The target is an acetyltransferase (GNAT) family protein from Rhodobacterales.

Target sequence: MNRVKFRQLQPNDPALAQAFDVMRAAFAGMEGRIDPPSSLESMTLESLQRTADDAEFWVAGDPVVGTVTLTPKEKVLYVGKLAVTDPRQGLGRALMELAEERAVVLGYDWLELQSRVELVEVHAVFKALGYREIARTTHDGFKRPTAILFRKKIS

Starting minibinder sequence: MILKKKIVTFEEFEKILEKTVKEYEKKGPVQVPEIIIFEEDGTIIYVVVGPDSDSEDPDLPEFLYFRLTRKKGEKEWLLEESPVKLVID

The two are predicted to dock like this:
Amino acid sequence: MNRVKFRQLQPNDPALAQAFDVMRAAFAGMEGRIDPPSSLESMTLESLQRTADDAEFWVAGDPVVGTVTLTPKEKVLYVGKLAVTDPRQGLGRALMELAEERAVVLGYDWLELQSRVELVEVHAVFKALGYREIARTTHDGFKRPTAILFRKKIS
Amino acid sequence: MILKKKIVTFEEFEKILEKTVKEYEKKGPVQVPEIIIFEEDGTIIYVVVGPDSDSEDPDLPEFLYFRLTRKKGEKEWLLEESPVKLVID
Repeated sequence: MNRVKFRQLQPNDPALAQAFDVMRAAFAGMEGRIDPPSSLESMTLESLQRTADDAEFWVAGDPVVGTVTLTPKEKVLYVGKLAVTDPRQGLGRALMELAEERAVVLGYDWLELQSRVELVEVHAVFKALGYREIARTTHDGFKRPTAILFRKKIS
Repeated sequence: MILKKKIVTFEEFEKILEKTVKEYEKKGPVQVPEIIIFEEDGTIIYVVVGPDSDSEDPDLPEFLYFRLTRKKGEKEWLLEESPVKLVID
């Protein structure tokens, strides 16, 4: 049985650069679909390294083919920076399963994520994974909702 | 990342969708949510096909979407087919 291996990166791990490239490539494909652009456009490798200081930064594969970050908040484990090189390999679903496992280990009852309002097909997947819309948010300078806040009860 | 584009009638799309759903049904229950967006100059339909369970089967297919786009006044649809690219910013 072939399984993709997951590992958590340390802040100075050289694989962070590969992870950064995976994220940029995944969100470059969203160009023209989302507004405002992804925060990754202004992100540096240094700012990504600081994420590994304050959150769990997980990668899949060697070379890196997938990423996810898990940020402890007061009541939720926040899921971010989910990206994969090949959507046909089941890796995005596997990384979401990893997030659930980590929530259990860390003692969180809830996972939370945000998805841009334009990514309609992605919302369908999060709903199928058991997430529910709880709110809509708006980026500075916008007069309409720009993102949807989703939560899933883990217990 | 979009795997295929072609021009179809809606009836041709329905046959494609039916075939796809049958293939997915071999693995278990299937969900097929549909979202319709009306714009000033046309219509967009998303049809998503995927498993309707949280089964642990490692062979479960990824979610697939079809996007149908038609300008106002046209009879045929531009059909695009792609795996859902699961991303979080």

All structures and outcomes here come from computation, and none has been measured in an experiment.

Q: What happens when the binder has glutamine in place of Leu3, leucine in place of Ile35 and lysine in place of Ile88?

A: The variant comes out far behind in the prediction. Originally, Leu3 has no lasting contact, Ile35 rests on target Val120, and Ile88 nestles among hydrophobic target residues including Val79, Leu82, Leu113 and Phe126. Burying a charged lysine there is probably costly, but the variant cannot be placed reliably on the target, and the three swaps cannot be judged separately.

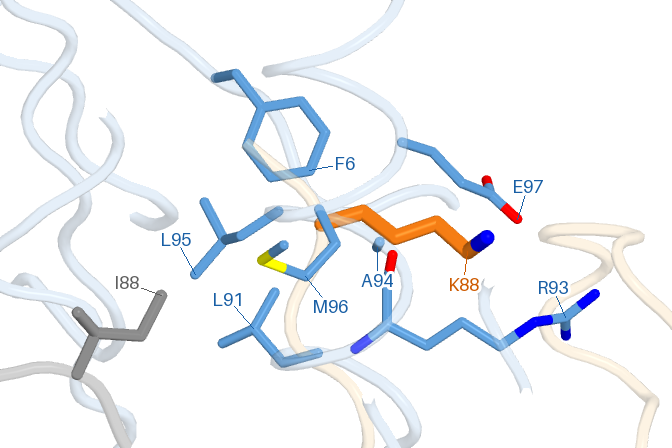
Lysine (orange) in place of Ile88 (gray), with the variant overlaid on the earlier pose and target residues including Leu91, Arg93 and Met96 in blue. Dashes in these pictures mark polar contacts in a single prediction; the discussion ignores those that don't recur across predictions.

Q: How does asparagine in place of Lys85 fare in the binder's tail?

A: The modelled interaction gets much stronger, and this variant becomes the working design. Lys85 touches target Met30 and Pro87 and hydrogen bonds to the backbone of target Ala26, whereas Asn85 keeps only the Pro87 contact. Further along, binder Asp89 trades a hydrogen bond to target Ser38 for one to the backbone of Ser39. The shorter, neutral side chain may let the tail settle more comfortably.

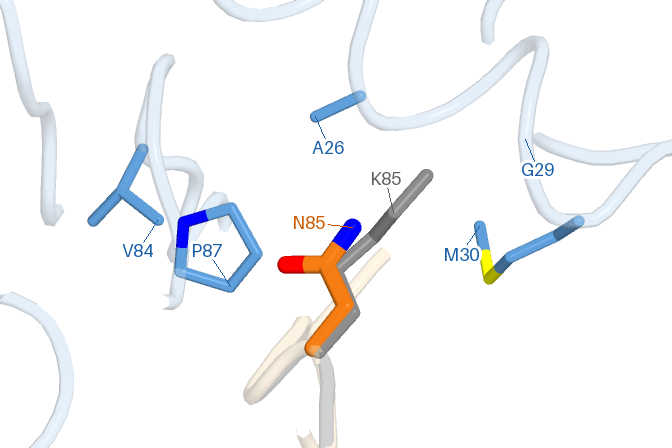
Asparagine in place of Lys85, near target Ala26, Met30 and Pro87.

Q: What about asparagine in place of Tyr65, on the binder's fourth strand?

A: This one falls behind in the prediction. Both side chains lie against target Glu121, and binder Arg67 no longer sits close to the similarly charged target Arg33. That ought to help, so the contacts leave the setback unexplained.

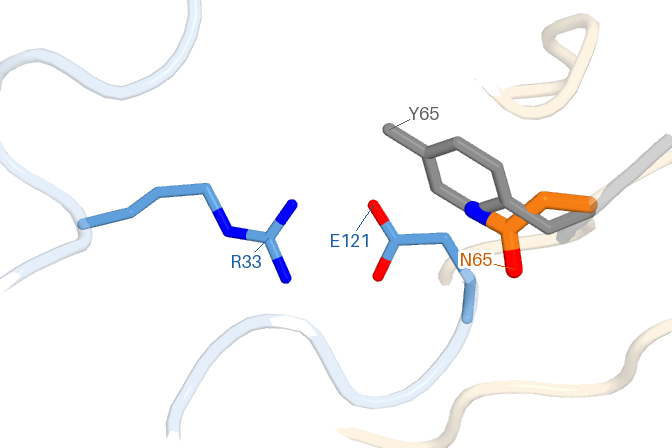
Asparagine in place of Tyr65, with target Arg33 and Glu121.

Q: And if asparagine in place of Tyr65 comes with lysine in place of Glu23 and isoleucine in place of Gly50?

A: The combination comes out far ahead in the prediction, and all three swaps join the working design. On the binder's third strand, Ile50 reaches target Val125 and Ala128, where glycine had no steady contact. Binder Pro51 gains a backbone hydrogen bond to target Arg93, and Asp89 pairs its backbone with that of target Lys81. Binder position 23 stays off the interface, and Asn65 still meets target Glu121. Covering the hydrophobic face of the target's helix is a plausible benefit, though no variant tests that swap alone.

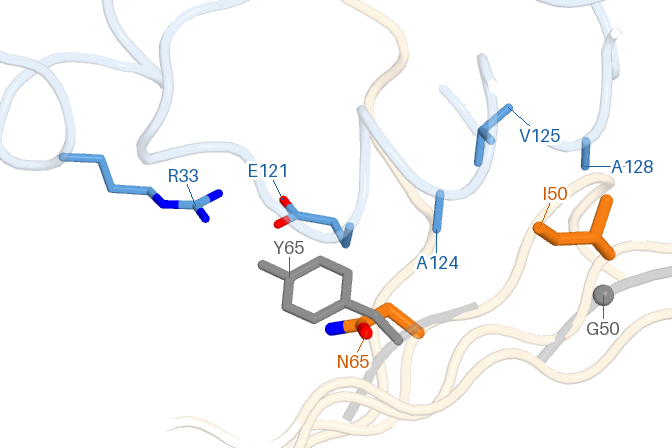
Isoleucine in place of Gly50 and asparagine in place of Tyr65, with target Glu121, Val125 and Ala128.

Q: What does aspartate in place of Ile88 do to the binder's tail?

A: It makes the modelled interaction much weaker. The backbone hydrogen bonds to target Lys81 and Leu82 survive, but the side chain loses target Val79, Leu113 and Phe126. Backbone pairing apparently cannot make up for a short, charged group in a greasy pocket.

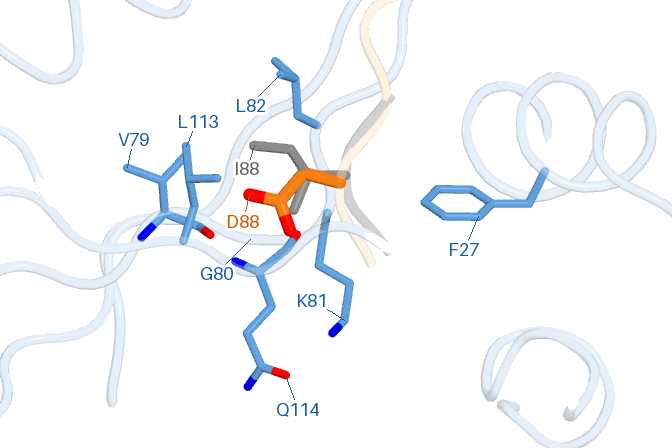
Aspartate in place of Ile88, with target Val79, Leu82 and Leu113.

Q: How does the binder respond to leucine in place of Ile50, threonine in place of Ser53 and aspartate in place of Asn65?

A: It comes out behind in the prediction. Leu50 leaves target Val125 and Ala128 and only grazes Arg93, while Thr53 loses serine's faint contact with that arginine. Asp65 brings a negative charge close to target Glu121. Lost packing and charge repulsion could both contribute.

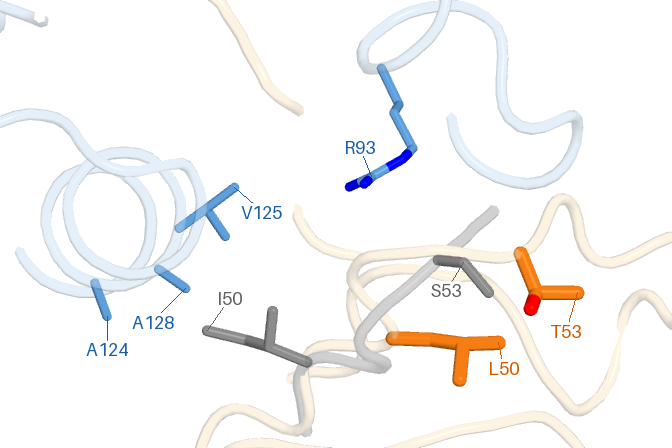
Leucine in place of Ile50 and threonine in place of Ser53, with target Arg93, Val125 and Ala128.

Q: What follows from proline in place of Val84, at the base of the binder's tail?

A: The modelled interaction gets weaker. Valine touches target Glu121, Val122 and Val125, and proline misses Val122. Binder Asp89 also loses its hydrogen bond to the backbone of target Ser39, suggesting that the rigid ring alters how the tail lies.

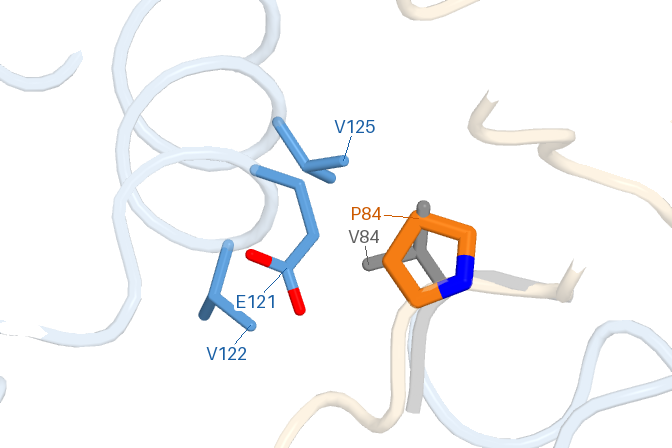
Proline in place of Val84, beside target Glu121, Val122 and Val125.

Q: Suppose the binder takes glutamine in place of Met1, valine in place of Ile36 and aspartate in place of Glu56?

A: The prediction is about level, so the working design stays. Gln1 gives up methionine's contact with target Arg88, and the other two positions have no steady contact before or after. Binder Glu62 picks up a hydrogen bond to the backbone of target Leu91, with no evident net benefit.

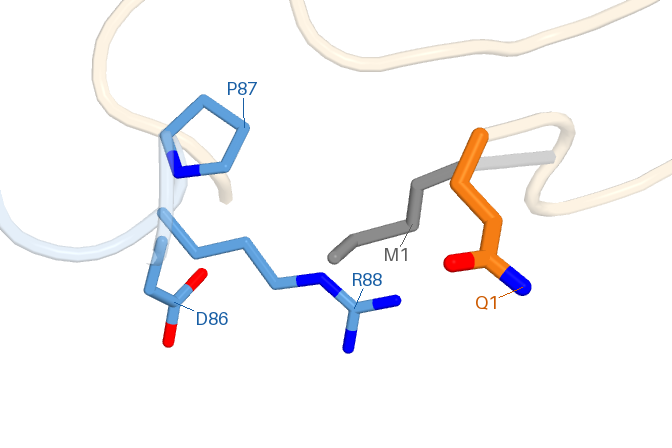
Glutamine in place of Met1, with target Asp86, Pro87 and Arg88.

Q: Where do isoleucine in place of Val48, phenylalanine in place of Ile50 and valine in place of Leu60 leave the binder?

A: Far behind in the prediction. Position 48 loses target Glu121 and Ala124, and position 50 exchanges its packing against target Val125 and Ala128 for a backbone hydrogen bond to Arg93. Position 60 stops brushing target Arg88. Binder Val47 and Val49 now meet the helix instead, so the bulkier side chains may be forcing the sheet into a different fit.

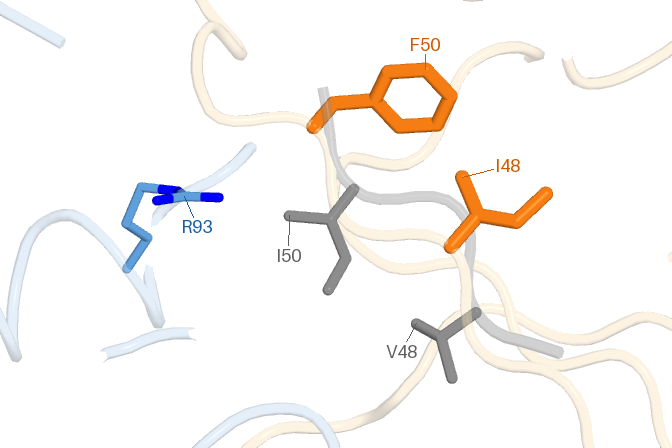
Phenylalanine in place of Ile50 and isoleucine in place of Val48, with target Arg93 and the old binder overlaid on the new pose.

Q: What is the effect of proline in place of the binder's Ile88?

A: The modelled interaction becomes far weaker. Pro88 touches target Lys81 and Leu82 but loses the backbone hydrogen bonds to them, along with the contacts to target Val79, Leu113 and Phe126. Proline has no backbone NH to donate and little reach, so it seems to fail at both of isoleucine's jobs.

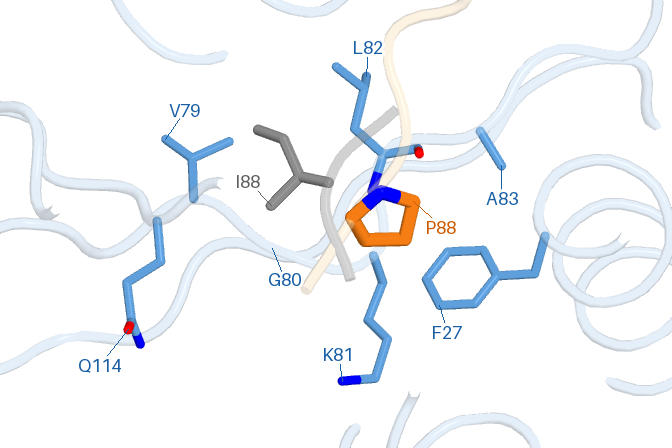
Proline in place of Ile88, with target Val79, Lys81 and Leu82.

Q: How about isoleucine in place of Met1, at the binder's N-terminus?

A: The modelled interaction is essentially unchanged, and the swap is not kept. The contact moves from target Arg88 to neighbouring Pro87, which fits a tolerant position at the edge of the interface.

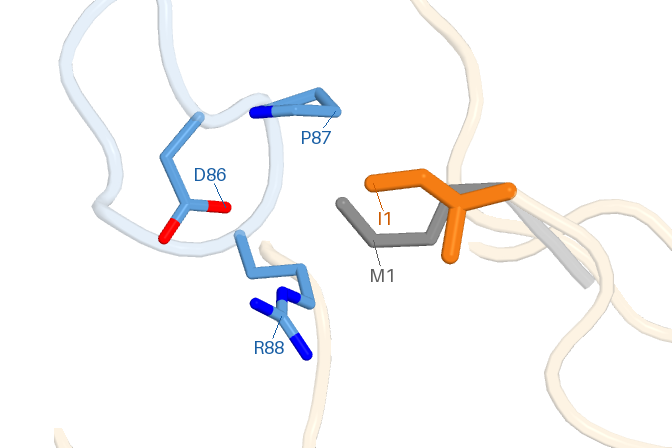
Isoleucine in place of Met1, near target Pro87 and Arg88.

Q: What comes of aspartate in place of Pro33, in a binder loop?

A: The variant lands behind in the prediction. Either residue only skims target Ala124, but binder Tyr46 and Val48 hand their contacts with the target's helix to Val47 and Val49. Proline may help indirectly by holding the sheet in position.

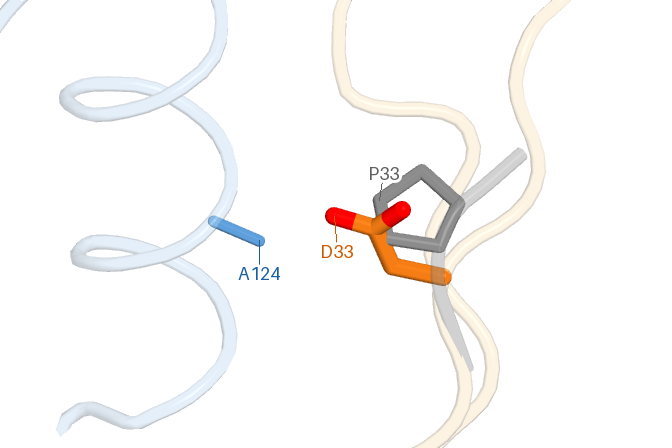
Aspartate in place of Pro33, near target Ala124.

Q: How does the binder's tail take tryptophan in place of Leu86?

A: The modelled interaction gets much weaker. Leucine fits against target Leu82, Gly92, Val125 and Phe126. Tryptophan reaches further target residues, including Met96 and Leu129, but loses Phe126, while binder Ile35, Tyr46 and Val48 lose contacts with the helix. The large ring probably fits only by displacing the rest of the binder.

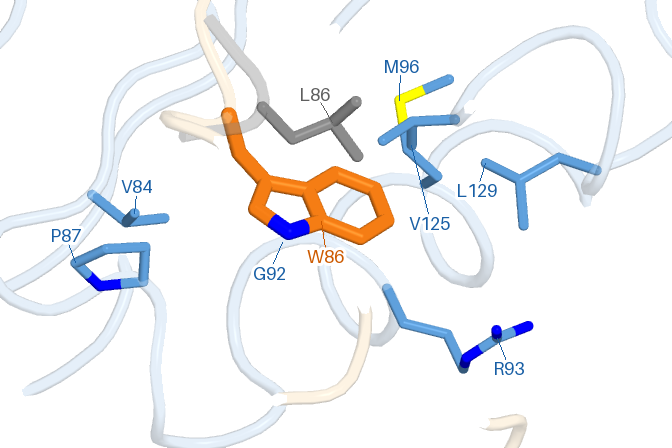
Tryptophan in place of Leu86, among target Gly92, Met96, Val125 and Leu129.

Q: What happens with threonine in place of Ile44, on the binder's third strand?

A: The prediction puts it behind the working design. Neither residue has a steady target contact, though binder Phe38 replaces Ile35 against target Val120. A shift within the binder's sheet is possible, but the contacts offer no direct explanation.

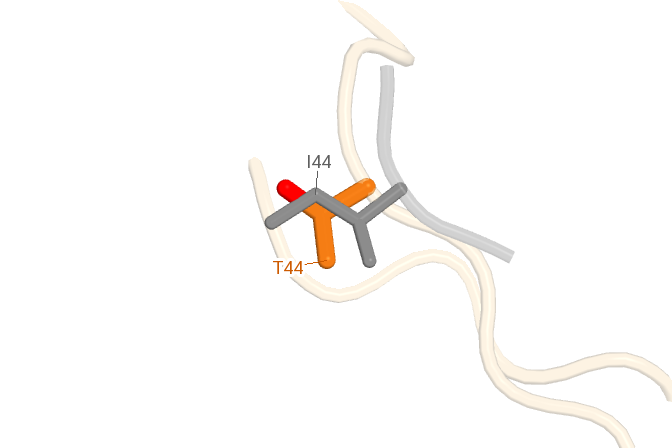
Threonine in place of Ile44, with no target residue near enough to show.

Q: What does tryptophan in place of Phe63 do in its binder loop?

A: The variant comes out about even in the prediction and is not carried forward. Trp63 keeps phenylalanine's contacts with target Arg93 and Val125 and adds Gly92 and Leu129. Binder Leu86 loses its own contact with that glycine, so gains and losses may cancel.

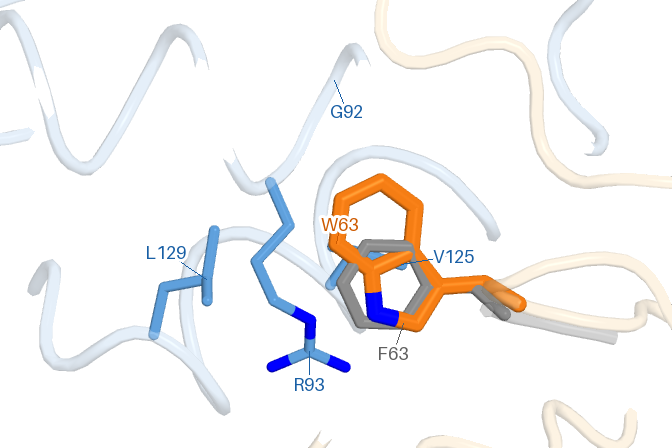
Tryptophan in place of Phe63, with target Gly92, Arg93, Val125 and Leu129.

Q: How does the binder fare with valine in place of Ile35, proline in place of Asp54 and aspartate in place of Leu86?

A: It comes out far behind in the prediction. Val35 loses target Val120, while Pro54 sits more fully against target Arg93. Asp86 makes only glancing contact with the target pocket that leucine filled, including Leu82, Val125 and Phe126. A charge in that hydrophobic site is a likely cost, although the swaps are not separated here.

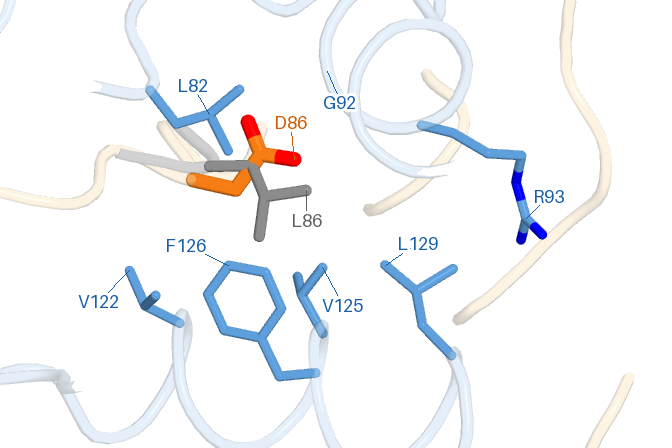
Aspartate in place of Leu86, with target Leu82, Val125 and Phe126.

The best design overall carries lysine in place of Glu23, isoleucine in place of Gly50, asparagine in place of Tyr65 and asparagine in place of Lys85. It comes out far ahead of the start in the prediction, with a confidently modelled interface.

Final sequence: MILKKKIVTFEEFEKILEKTVKKYEKKGPVQVPEIIIFEEDGTIIYVVVIPDSDSEDPDLPEFLNFRLTRKKGEKEWLLEESPVNLVID

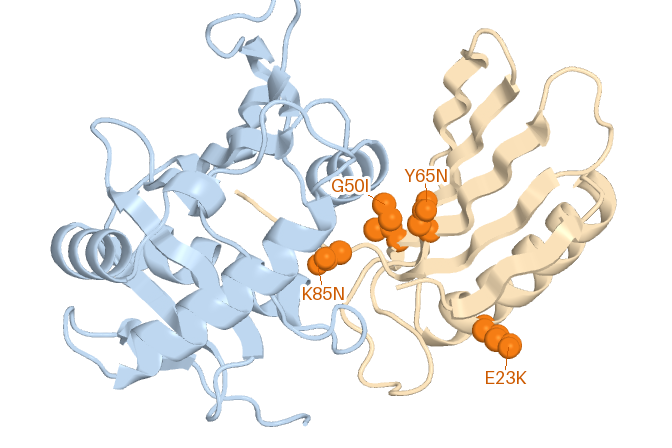
The whole final complex, with the target pale blue, the binder pale orange and the side chains that differ from the start as orange spheres.

Above all, the predictions favor a binder whose tail sets medium-sized aliphatic side chains into the hydrophobic site around target Leu82 and Phe126. Binder Leu86 and Ile88 do that job, and Ile88 also pairs its backbone with target Lys81 and Leu82. Nearby in the binder, valine is preferred to proline at 84, and asparagine to lysine at 85. Binder Asp89, which is never varied, forms salt bridges with target Lys81 and Arg116.

They also favor a sheet that lays nonpolar side chains along the target's helix from Val120 to Ala128, here binder Ile35, Ile37, Tyr46, Val48 and Ile50, though none of these is tested alone. Binder Pro33 and Ile44 are worth keeping despite little or no direct contact, while positions 1 and 63 tolerate the swaps tried.

The modelled results argue against charge at binder positions 86 and 88, tryptophan at 86 and proline at 88. More tentatively, since the evidence comes from combined swaps, they discourage extra bulk at 48 and 50 and an acidic residue at 65, next to target Glu121.